Edits to an antibody Fv against a Sphingomonas DUF4102 protein

The target was a DUF4102 domain-containing protein from Sphingomonas, possibly just one domain of it. Its site combined a face of strands and loops with helices bearing hydrophobic and basic side chains. All structures and binding effects here are computed predictions, not experimental observations.

Target: MALTALAIRNAKPRAKPHKLADAHSLYLLITPSGAKYWRLGYRFLDKQKTLALGVWPDVGLAEARDKRDAARKLIADSVDPLIETRRRKLCAQIDATIFQGCRRGMVS

Starting Fv: VH: EVQLVESGGGLVQPGRSLRLSCAASGFTFSRYWMHWARQVPGKGLEWVSGISPSGSYTEYADSVKGRFAMSRDNAKNSLYLEMNSLRTEDTALYYCAKGDDANFIVFYPAMYVWGQGTTVTVSS VL: DIQMTQSPSSLSASVGDRVTITCRASQSIDNHLSWYQQKPGKAPKLLINSADFLESGVPPWFSGSGSGTDFTLTISSLQPEDFATYYCQQYYDPRPTFGQGTKVEIK

Numbering is sequential along each chain. Initially, heavy-chain CDR-H3 reached from target A52 to the helical K67 and K89, while the light chain lay mainly against the strands.

1. The first variant combined heavy-chain P to S at position 53 and S to R at position 56 with light-chain H to F at position 32. The predicted effect was positive. R56 formed a salt bridge with target D58, while S53 made no steady contact. F32 kept the histidine's packing on target R39 and A52 and added T50. No edit could be credited alone, and all entered the running best.

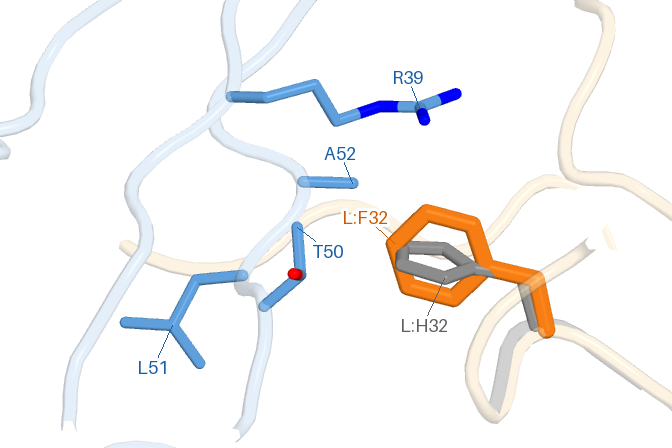
Light-chain H to F at position 32 beside target R39, T50 and A52, with the old side chain gray, the new orange and target residues blue. These views use one predicted model apiece and draw its polar contacts as dashes; the discussion ignores those that don't recur across predictions.

2. Heavy-chain F to L at position 104 and V to L at position 106, with light-chain Y to N at position 92, had a negative predicted effect. Packing shifted from target R88 to T85 at position 104, and L106 gained target L82 but lost a backbone hydrogen bond to K89. N92 hydrogen-bonded to target R39 without the tyrosine's packing on L29 and R39. Losing aromatic surface may have been costly.

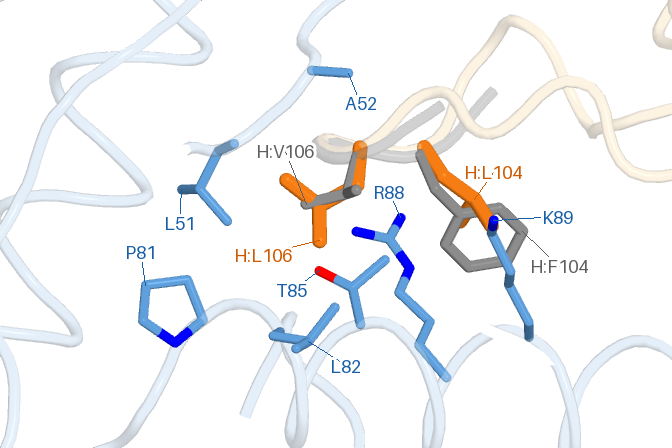
Heavy-chain F to L at position 104 and V to L at position 106, near target L51, L82, T85 and K89.

3. For light-chain F to Y at position 32, P to L at position 94 and R to Y at position 95, the predicted effect was strongly negative. F32 and P94 had rested on the target's strands, and R95 had grazed target S33. The new complex could not be modelled reliably, leaving the cause unknown.

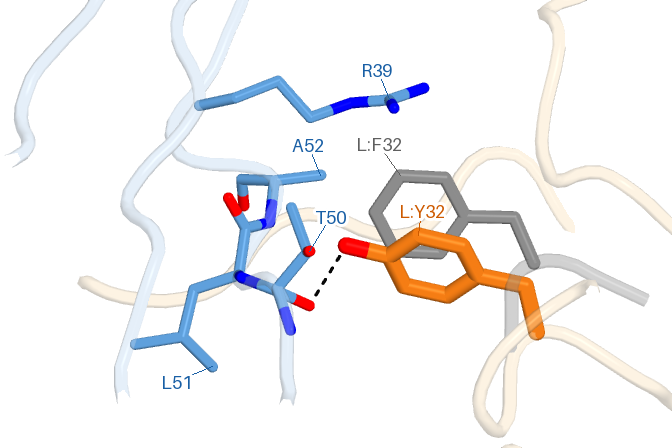
Light-chain F to Y at position 32, with target R39, T50 and A52.

4. Light-chain P to Y at position 94 was predicted to be roughly neutral. The tyrosine kept contact with target Y37 and exchanged A35 for V55, suggesting room for a larger side chain but little gain. Proline was retained.

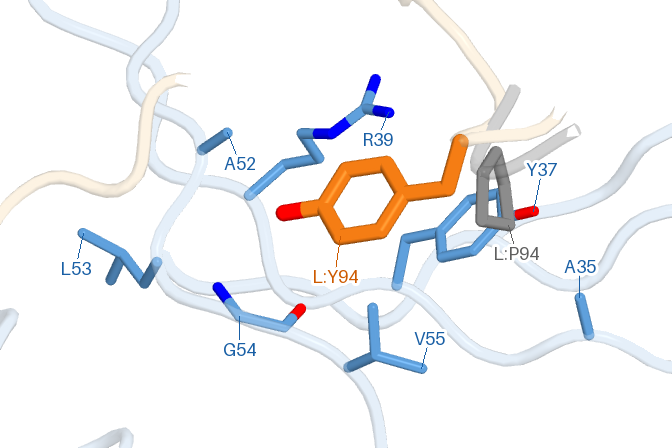
Light-chain P to Y at position 94, with target A35, Y37 and V55.

5. Light-chain D to I at position 93 had a positive predicted effect and joined the running best. The aspartate had only brushed target T31 and R39, whereas isoleucine packed against target P17 and T31. A nonpolar side chain apparently suited this edge better than a poorly paired charge, even though heavy-chain R56 lost its salt bridge.

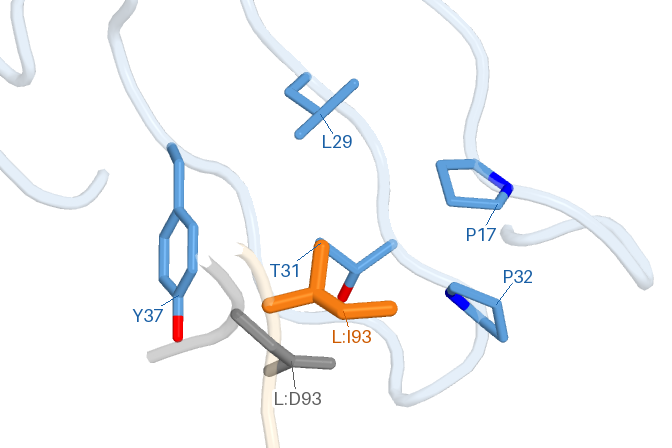
Light-chain D to I at position 93, with target P17, T31 and Y37.

6. This variant carried heavy-chain A to G at position 102 and F to Y at position 104, plus light-chain P to M at position 94. Its predicted effect was negative. Position 102 stayed marginal to the interface, and Y104 lost packing on target R88. M94 gained a backbone hydrogen bond to target Y37 but released T31 and A35. Glycine may also have loosened CDR-H3.

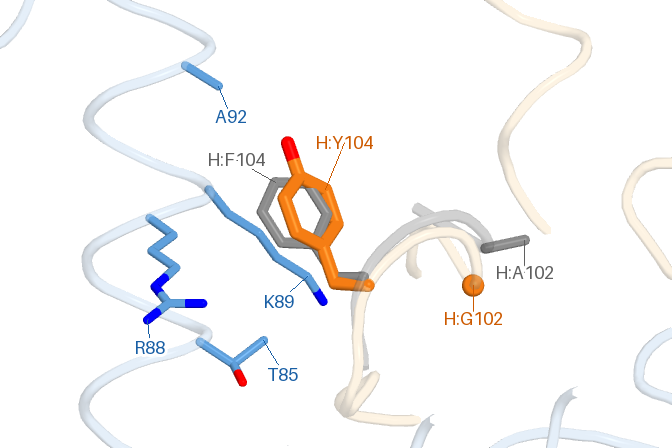
Heavy-chain A to G at position 102 and F to Y at position 104, near target T85, R88 and K89.

7. The predicted effect of heavy-chain Y to D at position 112 was negative. Tyrosine had scarcely reached target K89, and aspartate formed a salt bridge with it. However, heavy-chain E59 and Y108 lost hydrogen bonds to the target, and light-chain I93 left target P17. The tyrosine may have helped position the loops.

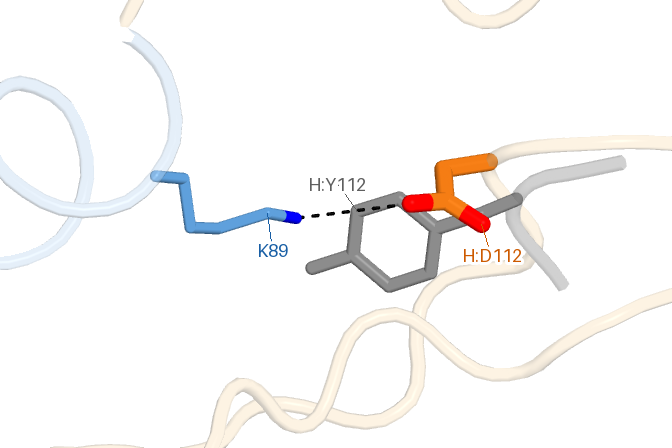
Heavy-chain Y to D at position 112, beside target K89.

8. Heavy-chain P to Q at position 109, with light-chain D to T at position 30 and I to Q at position 93, gave a large negative predicted effect. Q109 gained only a glancing contact with target Y37. T30 kept the hydrogen bond to target T50 but not the packing, and Q93 left target P17 and T31, consistent with a nonpolar preference there.

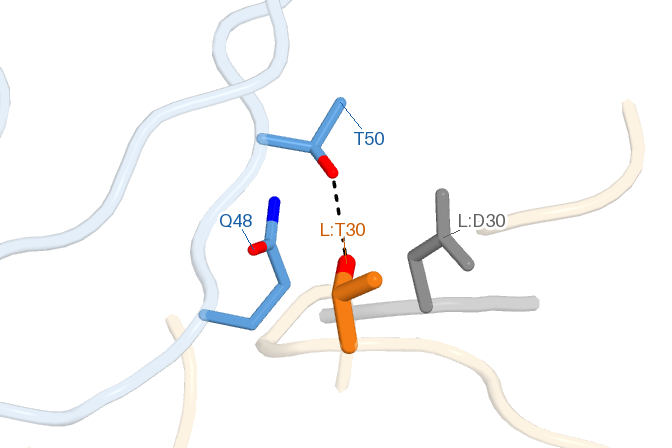
Light-chain D to T at position 30, with target Q48 and T50.

9. With heavy-chain A to S at position 102, N to L at position 103 and light-chain D to E at position 30, the predicted effect was negative. S102 added a backbone hydrogen bond to target K67, while position 103 remained out of contact, possibly leaving leucine exposed. E30 hydrogen-bonded to target T50 but no longer packed against it.

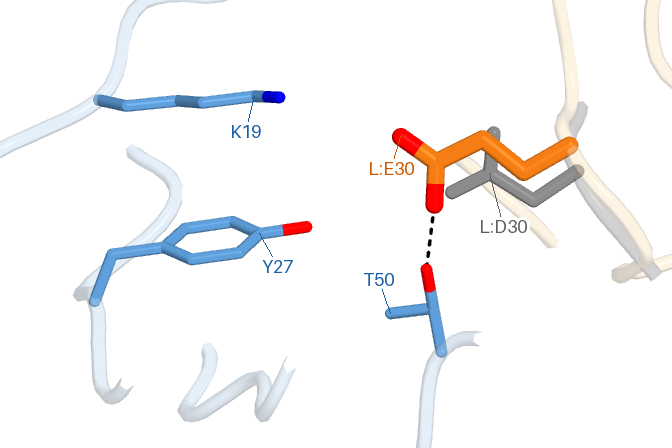
Light-chain D to E at position 30, with target K19, Y27 and T50.

10. Heavy-chain F to D at position 107 accompanied light-chain N to Y at position 49 and I to T at position 93. The predicted effect was strongly negative. Framework Y49 gained packing on target R86, but T93 lost target P17 and T31. D107 lost the backbone pairing with target A52, plausibly because a charge fitted poorly against that nonpolar strand.

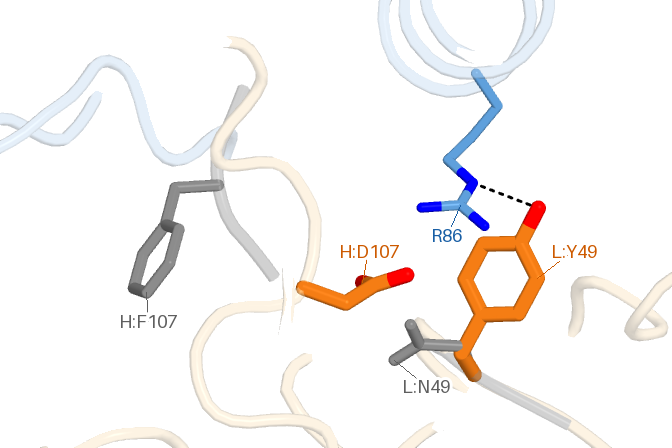
Heavy-chain F to D at position 107 and light-chain N to Y at position 49, with target R86 and the old binder overlaid on the new pose.

11. Heavy-chain Y to E at position 108, with light-chain D to E at position 30 and F to H at position 32, produced little predicted change and was not kept. E108 still packed on target L82, trading a hydrogen bond for a salt bridge with target R86. E30 preserved its contacts, while H32 lost target R39 and T50. Gains and losses may have cancelled.

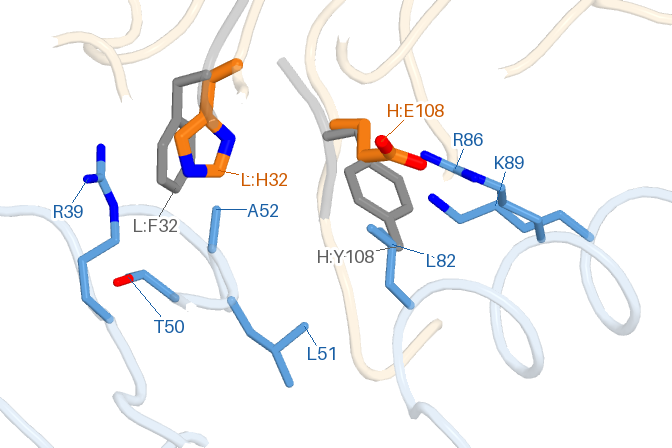
Heavy-chain Y to E at position 108 and light-chain F to H at position 32, with target R39, A52, L82 and R86.

12. For heavy-chain F to Y at position 104 and Y to I at position 108, with light-chain P to M at position 94, the predicted effect was positive, making this the running best. Y104 kept packing on target T85, R88 and K89 but lost its backbone hydrogen bond to K67. I108 packed on target L82 and R86, and M94 again bonded to Y37 through the backbone. Variant 6 shared Y104 and M94, so the difference lay in gaining I108, keeping A102, or both.

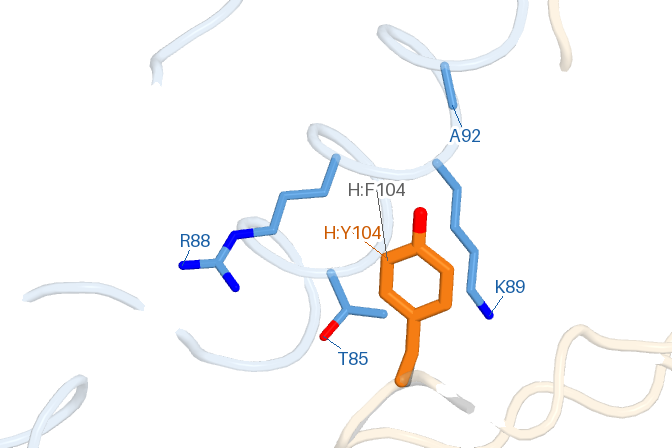
Heavy-chain F to Y at position 104, with target T85, R88 and K89.

13. Light-chain F to I at position 53 had a negative predicted effect. Its packing moved from target R86 to L82, and heavy-chain S52 lost contact with target D58. A flat ring probably suited the arginine better than a branched side chain.

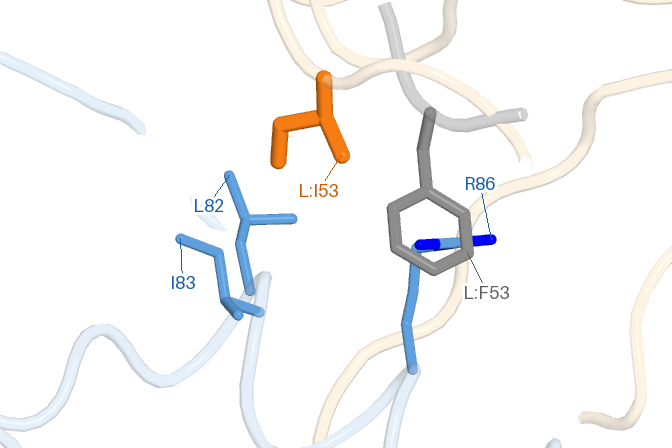
Light-chain F to I at position 53, with target L82, I83 and R86.

14. Light-chain N to D at position 49, D to Y at position 52 and S to L at position 56 were together about neutral in prediction, and were not adopted. D49 formed a salt bridge with target R86, apparently replacing the one lost at position 52. L56 added packing on target L90 and I94 without evident net benefit.

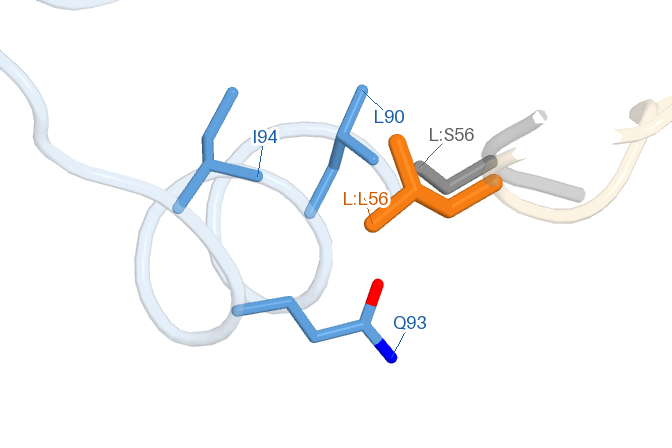
Light-chain S to L at position 56, with target L90, Q93 and I94.

15. Heavy-chain S to T at position 52, Y to M at position 104 and Y to F at position 112 had a large negative predicted effect. T52 kept its hydrogen bond to target D58 but lost packing, and M104 gave up target R88. F112 moved onto target R86, perhaps displacing light-chain S50 and D52, which lost their contacts with it.

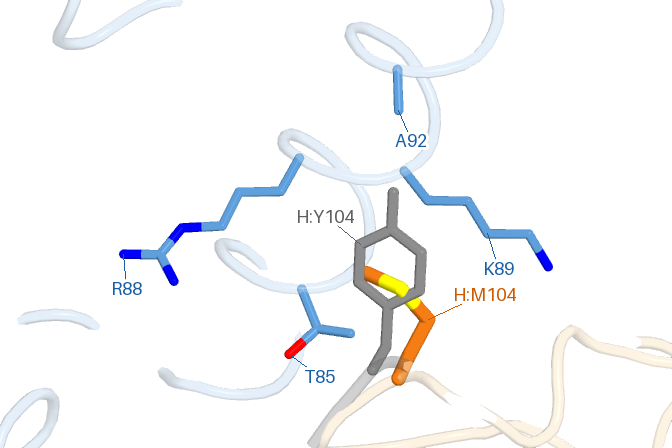
Heavy-chain Y to M at position 104, with target T85, R88 and K89.

16. For heavy-chain D to Y at position 100, with light-chain D to N at position 30 and F to W at position 32, the predicted effect was strongly negative. Y100 lost the salt bridge with target K89, and N30 the hydrogen bond to target T50. W32 added packing on target L51, which apparently did not compensate.

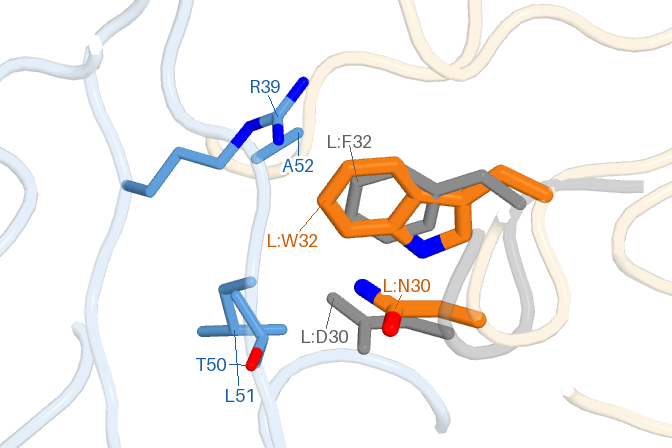
Light-chain D to N at position 30 and F to W at position 32, with target R39, T50, L51 and A52.

17. Heavy-chain I to A at position 105 and Y to F at position 112, with light-chain F to G at position 32, gave a strongly negative predicted effect. A105 retained target K67 but no longer reached A70, and G32 lost all the phenylalanine's packing, probably leaving gaps. F112 again met target R86 while light-chain D52 lost its salt bridge.

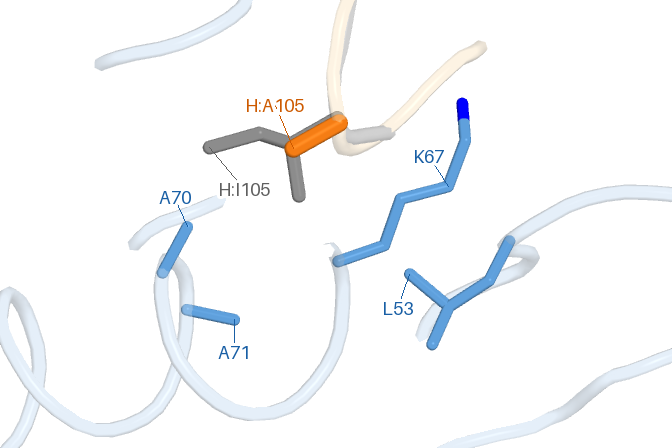
Heavy-chain I to A at position 105, with target L53, K67, A70 and A71.

The overall best was variant 12, which included the edits of variants 1 and 5. It had a confidently modelled interface and far better predicted binding than the start.

Final Fv: VH: EVQLVESGGGLVQPGRSLRLSCAASGFTFSRYWMHWARQVPGKGLEWVSGISSSGRYTEYADSVKGRFAMSRDNAKNSLYLEMNSLRTEDTALYYCAKGDDANYIVFIPAMYVWGQGTTVTVSS VL: DIQMTQSPSSLSASVGDRVTITCRASQSIDNFLSWYQQKPGKAPKLLINSADFLESGVPPWFSGSGSGTDFTLTISSLQPEDFATYYCQQYYIMRPTFGQGTKVEIK

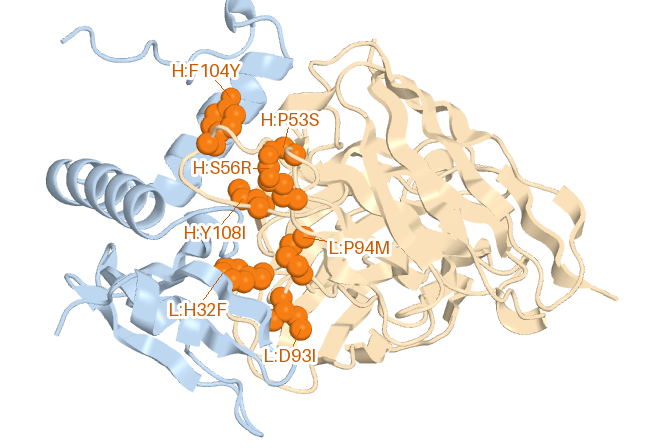
The final complex, with the target pale blue, the binder pale orange and side chains differing from the start as orange spheres.

The predictions favored a largely hydrophobic CDR-H3: an aromatic at heavy-chain 104 against target T85, R88 and K89, I105 against A70, V106 and I108 against L82, and F107 along A52 to G54. Acidic partners accompanied this packing, with heavy-chain D100 at target K89 and a light-chain aspartate at R86. On the strands, the best design placed light-chain F32, Y92 and M94 against target R39, A52 and Y37, with D30 hydrogen-bonded to T50.

Single edits gave the firmest guidance, favoring nonpolar isoleucine at light-chain 93, a ring at light-chain 53, and tyrosine over aspartate at heavy-chain 112. Less certainly, the combined edits argued against shrinking the packed side chains, charging heavy-chain 107, or removing the acids at heavy-chain 100 and light-chain 30.